An exposed methionine marks one edge of this site on the lactose/cellobiose-specific IIB subunit of a Clostridium phosphotransferase system. From there the surface runs along a helix and across a neighbouring strand to a patch of charged side chains. The binder was a nanobody, numbered here sequentially along the chain, as is the target. Every structure, and every gain, loss or tie in binding, was computed rather than measured.

Target sequence: MKIVLVCLNGMSTGDLVNKMNKISIEKNLDLDITGVGYTDIVKEIDGASVILLGPQVKHYIRKVREMAEPKEIPVQIIDHITYGMRNADKVIDLALNIAKK

Starting nanobody: QVQLQESGGGLVQAGGSLRLSCAASGRTFNLRVMGWFRQAPGKEREFVTAIRWKDGSTNYADSVKGRFTISRDNAKNTAYLQMNSLKPEDTAVYYCAGTFTNYFSPRTQYLYWGQGTQVTVSS

A model of the two together, with the target as the first chain:
Amino acid sequence: MKIVLVCLNGMSTGDLVNKMNKISIEKNLDLDITGVGYTDIVKEIDGASVILLGPQVKHYIRKVREMAEPKEIPVQIIDHITYGMRNADKVIDLALNIAKK
Amino acid sequence: QVQLQESGGGLVQAGGSLRLSCAASGRTFNLRVMGWFRQAPGKEREFVTAIRWKDGSTNYADSVKGRFTISRDNAKNTAYLQMNSLKPEDTAVYYCAGTFTNYFSPRTQYLYWGQGTQVTVSS
């Protein structure tokens, strides 16, 4: 299962992506978790099961959904508190609940 | 887990060449970028070069452009650093590193690191 996190300039999601991958390894979830800047979403959209937007890029959600809709990929915003706390467990749970099944 | 192992370091005279290797082993994740950093005595670890695994695009520090070349062998899960025209200021411990983000990340966002290999360039 591939999870793509989107941030504004490619740097704010790295710690969260690292924490999520550590949890995936420890719990044997076999997740492919990556982060990408908004302008480079096309590099990761193929094969994605879910796209999660950081709150700083929330106003791009319509444009992201336009790219994702033809591929039936759900797009959701990570709430500000979960993102700011780097709550990797909650972000994984969000992804698993909404992912393309 | 994932382990990164460098090899190919050594002593070389100024103007010489070395090739470093970084082999990834264990539970290989979908790493997006692999890079090389170096640390000279008394200095902070600094970026040298990185390569995106999927498309092969590269980024180089200005101090090594034209002299160093990063490449990859997908079948061996190995990155290479060809270092030509070596200078004494290239003397450092060289570390390979990997990250899951698909951009050229700051040092602090690389998750996996090798143990380092010493490169010494004598004048």
């Amino acid at each position: 299962m591939k999870i793509v996190l989107v941030c504004l300039n490619g740097m704010s999601t790295g710690d969260l992506v690292n924490k999520m991958n550590k949890i995936s390894i420890e719990k044997n979830l076999d997740l492919d978790i990556t982060g990408v800047g908004y302008t480079d979403i096309v590099k990761e959209i193929d094969g994605a099961s879910v796209i999660l937007l950081g709150p700083q890029v929330k106003h791009y959600i319509r444009k992201v959904r336009e790219m994702a809709e033809p591929k039936e990929i759900p797009v959701q915003i990570i709430d500000h508190i979960t993102y700011g706390m780097r709550n990797a467990d909650k972000v994984i749970d969000l992804a698993l609940n909404i992912a393309k099944k | 887990q994932v382990q990164l192992q460098e090899s190919g370091g050594g002593l070389v005279q100024a103007g010489g060449s070395l090739r470093l290797s970084c082999a990834a082993s264990g539970r290989t994740f979908n790493l997006r970028v692999m890079g090389w950093f170096r640390q000279a005595p008394g200095k902070e670890r600094e970026f040298v070069t990185a390569i995106r695994w999927k498309d092969g695009s590269t980024n180089y520090a200005d101090s090594v452009k034209g002299r160093f070349t990063i490449s990859r062998d997908n079948a061996k899960n190995t990155a290479y650093l060809q270092m030509n025209s070596l200078k004494p200021e290239d003397t450092a411990v060289y570390y390979c590193a990997g990250t899951f983000t698909n951009y050229f990340s700051p040092r602090t966002q690389y998750l996996y690191w090798g143990q380092g290999t010493q490169v010494t360039v004598s004048s």

In the starting model, the binder's CDR3 did most of the touching. F100 and N102 hydrogen-bonded through their backbones to the target strand at T34 and G35, while Q109 and L111 lay along the helix. From CDR1, the binder's R32 formed salt bridges with the target's D32 and E44. This design was the first lead.

The R32K/N102P variant was predicted to bind far less tightly than the starting design. It could not be placed on the target with confidence, so only the old contacts offered clues. Proline lacks the backbone NH that probably helped N102 pair with target G35, and lysine may bridge acids less well than arginine. Either could have been responsible.

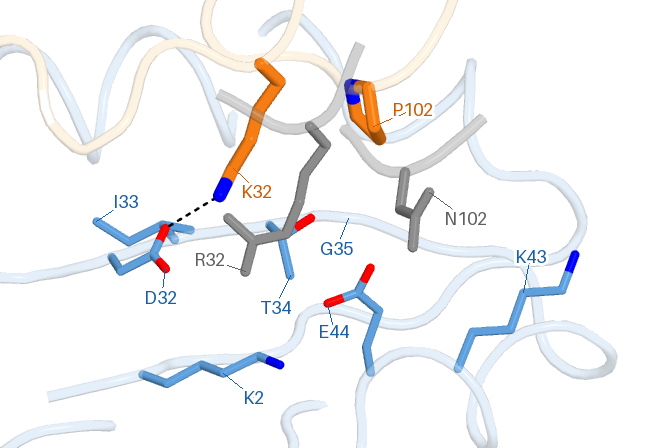
R32K/N102P near target K2, D32, T34, G35 and E44, with old side chains in gray, new ones in orange and target residues in blue. Here and below, any dashes link polar atoms that lie close in one sampled model; a bond that most other predictions lack is treated as absent in the text.

The L111A variant showed better predicted binding and became the current lead. The CDR3 leucine had rested against target N18 and K22, whereas alanine only grazed N18. My reading is that a bulky hydrophobe suited this polar stretch of helix poorly, and trimming it let the loop settle.

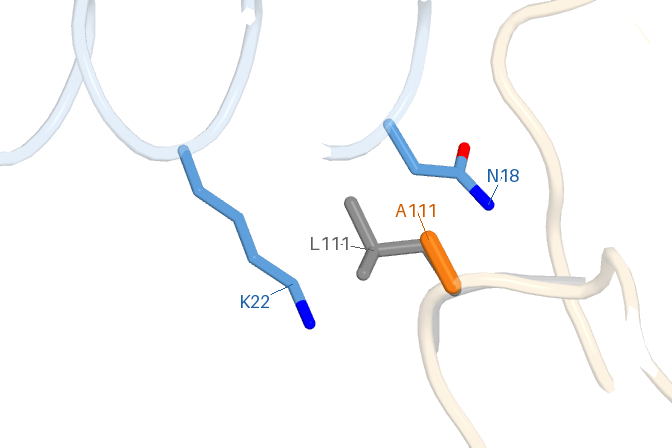
L111A beside target N18 and K22.

With F29I/F100E, predicted binding went sharply downward, and no reliable pose emerged. The binder's F29, in CDR1, had hardly touched target D30, but F100 had lain against target N21 with its backbone bonded to T34. Partly burying a charge there could be costly, though the change at 29 might also have disturbed CDR1.

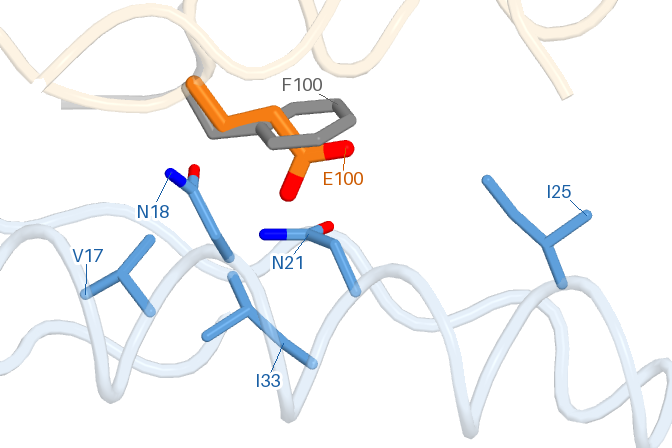
F100E, laid onto the earlier design's pose, among target V17, N18, N21, I25 and I33.

Against the current lead, T101L/A111E likely lost on binding. Leucine kept threonine's contact with target V17 and reached G14, while glutamate leaned more fully on N18. Nearby, however, the binder's Y103 lost hydrogen bonds to target T13 and G14, and its Q109 came off G14. The larger side chains may have nudged CDR3 away from the helix.

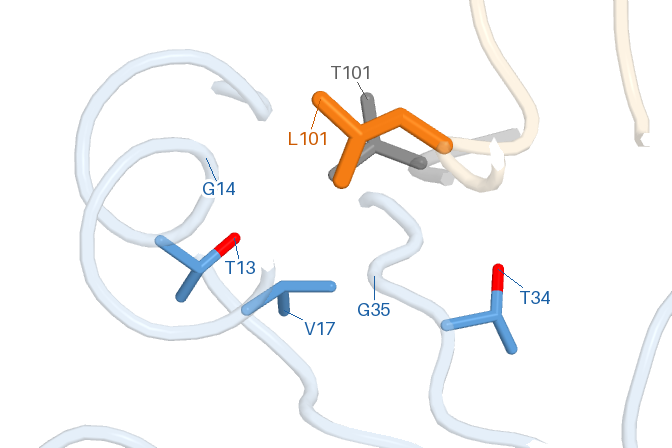
T101L with target T13, G14, V17, T34 and G35.

Next to the current lead, N102Q/Q109P was predicted to bind better, and both mutations were carried forward with L111A. Glutamine 102 gave up the hydrogen bonds to target G35 and E44. Proline 109 traded a hydrogen bond to the backbone of target M11 for packing against that residue, and held on to G14 and N18. Elsewhere the binder's T99 and F100 gained hydrogen bonds to target N18, and its R32 to target T34, while Y103 lost its bonds near the start of the helix. Proline may have stiffened the loop in a useful shape, but neither mutation was tested alone.

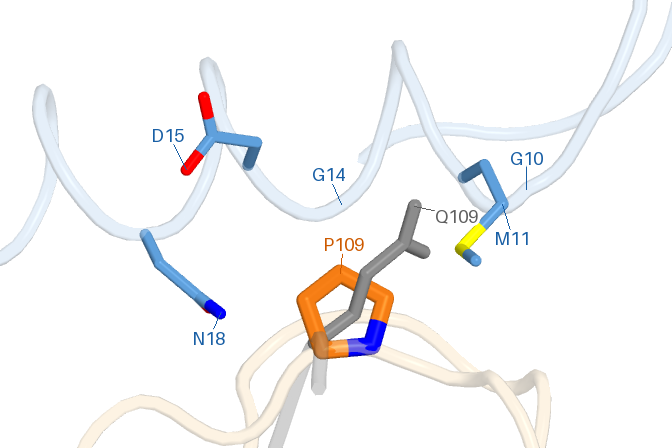
Q109P alongside target M11, G14, D15 and N18.

R32D/A111P likely disfavored complex formation by a wide margin, and left the binder's placement uncertain. Aspartate would put a negative charge where arginine had paired with target D32 and E44, so repulsion is plausible. Proline might also have distorted the backbone at 111, which by then hydrogen-bonded to target K22.

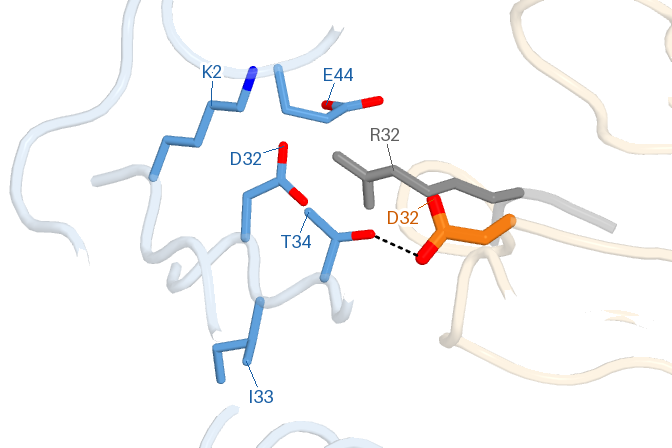
R32D near target K2, D32, T34 and E44.

The R32K/T101G variant was modelled as binding less tightly than the current lead. Lysine kept the salt bridge to target D32 but no longer engaged E44 or T34. Glycine merely brushed target V17, where threonine had packed, and the binder's F100 lost its backbone bond to T34. Both loops thus had less hold on the strand.

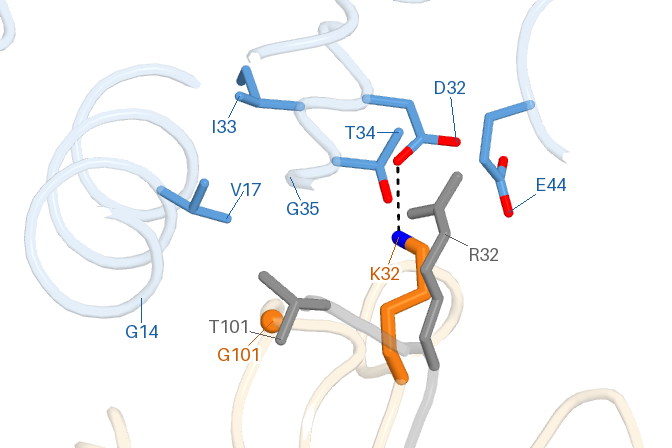
R32K/T101G with target V17, D32, T34 and E44.

T101G alone showed much poorer predicted binding. Again the packing on target V17 faded and the binder's F100 let go of T34, now touching target I25. Even the unchanged R32 lost its bridge to target E44. I infer that threonine both filled a small space and restrained the loop. Since the version with R32K had suffered less, that earlier loss could not be pinned on lysine.

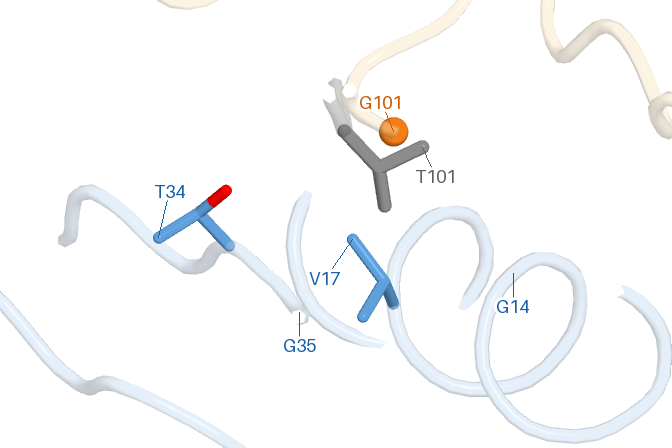
T101G beside target G14, V17, T34 and G35.

For T101G/S105D, the predicted direction was steeply downward. Aspartate 105 in CDR3 reached target M11, where serine had made no lasting contact. Glycine still only skimmed target V17, however, and the binder's R32 lost its bonds to target T34 and E44. The added contact evidently did not make up for the missing threonine.

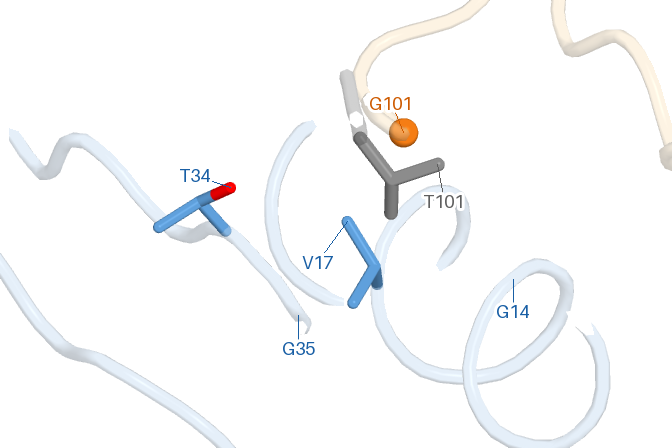
The T101G mutation of this pair, with target G14, V17, T34 and G35.

Against the current lead, F29S/S105D likely won on binding, and both mutations joined the lead. Serine 29 dropped phenylalanine's faint touch on target D30, and position 105 had no steady target contact before or after. The contacts did not explain this gain, nor show which mutation supplied it.

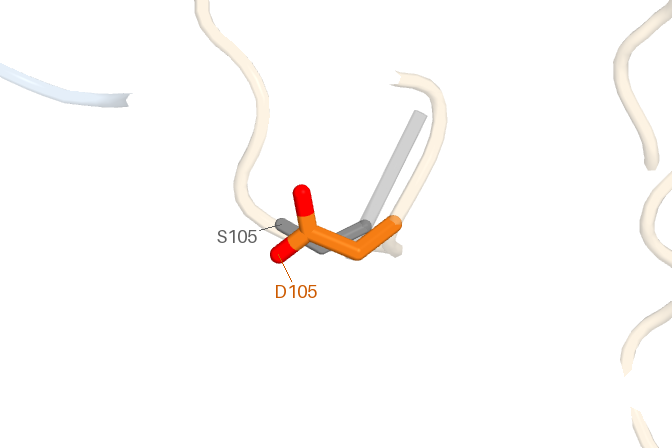
S105D, with no target residue close enough to be drawn.

Compared with that new lead, R32K/T101I was expected to bind worse. Lysine once more held only target D32. Isoleucine lay against target G14 instead of V17, and the binder's F100 lost its bond to T34 while taking up the contact with target I25 that Y112 lost. Isoleucine is branched like threonine, so branching alone seemed insufficient, although the accompanying lysine clouded the comparison.

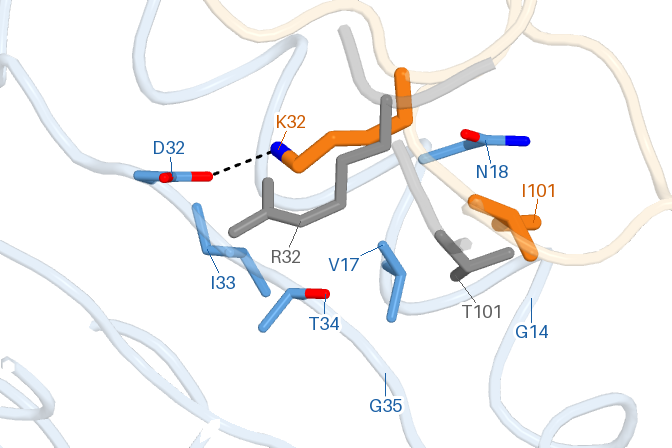
R32K/T101I among target G14, V17, D32 and T34.

R27Q/P109H likely disfavored complex formation. Glutamine in CDR1 preserved arginine's contacts with target I25 and N28. Histidine preserved proline's contacts and added packing and a hydrogen bond at target M11. Nothing there accounted for the loss, which might have come from giving up proline's rigidity or arginine's charge.

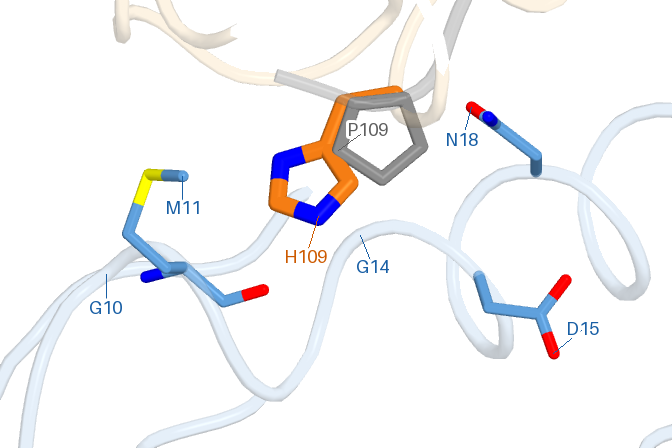
P109H next to target M11, G14, D15 and N18.

The T101Y variant was computed to bind far less tightly than the current lead. Tyrosine touched much more of the target, spreading from V17 to G10, M11, T13, G14 and G35 and hydrogen-bonding to the backbone of G10 and M11. Meanwhile the binder's F100 replaced Y112 against target I25. The ring probably needed more room than the loop could comfortably give, a reminder that more contact need not mean a better fit.

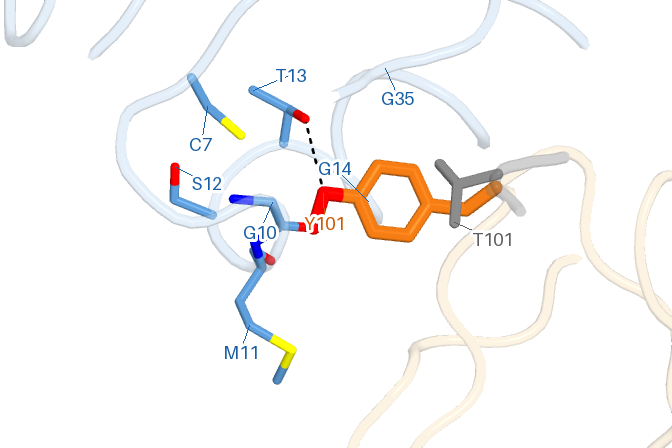
T101Y with target G10, M11, T13, G14 and G35.

The Y103N variant showed poorer predicted binding. In the current lead, this CDR3 tyrosine lay on target V36 and hydrogen-bonded to D40 and the G37 backbone. Asparagine managed only a glancing contact with target G10. It was presumably too short to provide the same combination of packing surface and distant polar tip.

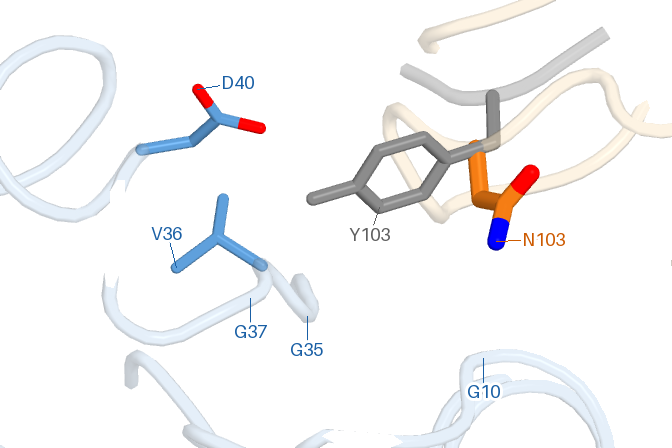
Y103N near target G10, V36, G37 and D40.

With T99V/F100H, computed binding moved downward. Valine lacks the hydroxyl of threonine and lost its hydrogen bond to target N18. Histidine stayed on target N21 and T34 but also released N18. New salt bridges from the binder's CDR2, R52 to target D40 and D55 to target K43, apparently did not offset the looser hold on the helix.

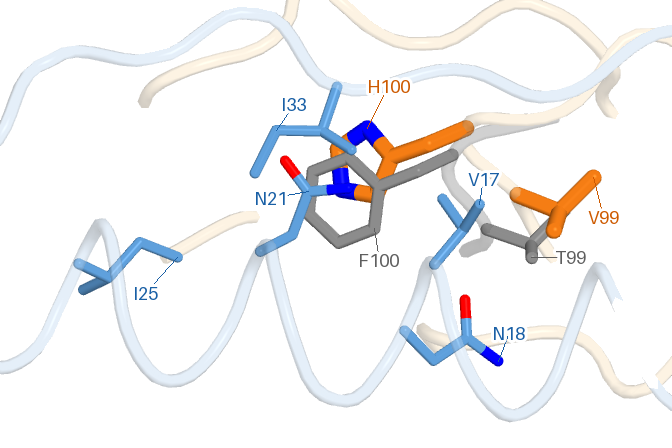
T99V/F100H with target V17, N18, N21, I25 and I33.

Against the current lead, Y103R/P109H likely lost heavily on binding, and the complex could not be modelled with confidence. The pair removed both the aromatic ring on target V36 and the proline against target G14. Arginine might seem a natural partner for target D40, but there was no trustworthy structure in which to look for that pairing.

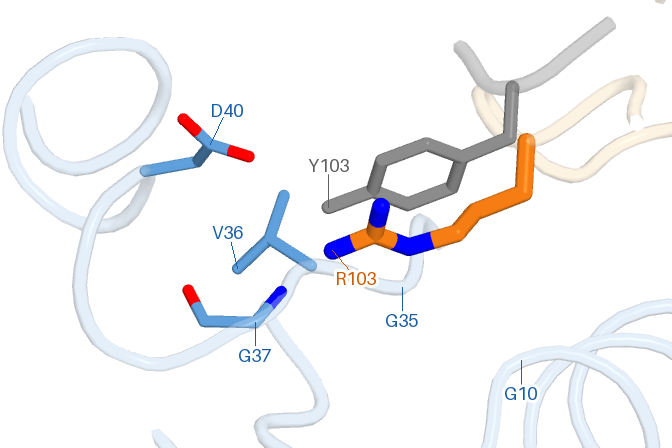
Y103R beside target G35, V36, G37 and D40.

Next to the current lead, F100N/Q102S was predicted to bind about equally well, and was not carried forward. Asparagine kept the backbone bond to target T34 but shed the contacts with N18 and N21. Serine restored backbone pairing with target G35 and a hydrogen bond to E44, and rested on V36, while CDR2 engaged target K43. Gains on the strand side may have balanced losses on the helix.

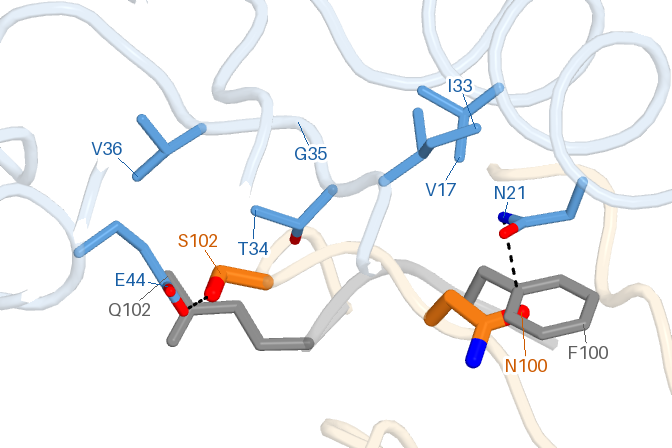
F100N/Q102S among target N21, T34, G35, V36 and E44.

The best design overall carried F29S/N102Q/S105D/Q109P/L111A. It was predicted to bind far better than the starting nanobody, with a confidently modelled interface.

Final nanobody: QVQLQESGGGLVQAGGSLRLSCAASGRTSNLRVMGWFRQAPGKEREFVTAIRWKDGSTNYADSVKGRFTISRDNAKNTAYLQMNSLKPEDTAVYYCAGTFTQYFDPRTPYAYWGQGTQVTVSS

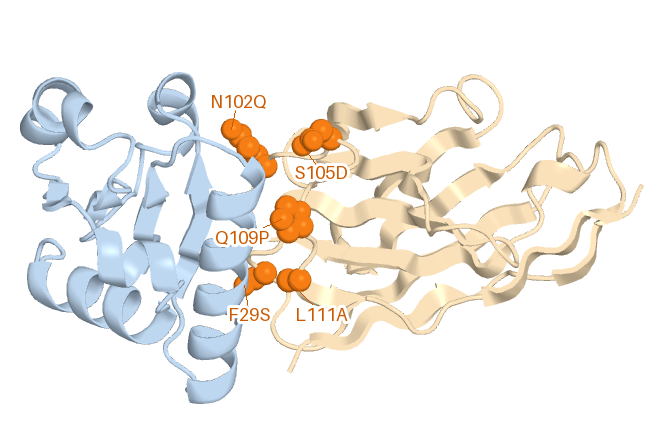
The whole final complex, with the target in pale blue, the binder in pale orange and side chains that differ from the start as orange spheres.

For this target, the predictions favor a CDR3 that holds the helix at N18 and the strand at T34 together, through the binder's T99 and the backbone at 100. The clearest preferences, from single mutations, are threonine at 101 against target V17, tyrosine at 103 reaching target V36 and D40, and alanine rather than leucine at 111. On the weaker evidence of paired mutations, they favor proline at 109 and arginine at 32, which spans target D32 and E44. Phenylalanine fits at 100, though asparagine was tolerated alongside serine at 102. The binder's S29, Q102 and D105 arrived in winning pairs without clear interface roles of their own.

The changes to avoid are glycine or a large ring at 101, and a short replacement for Y103. Larger aliphatic residues at 101, acids at 32 or 100, histidine at 109 and proline at 102 or 111 also deserve caution, having appeared only in pairs predicted to weaken binding.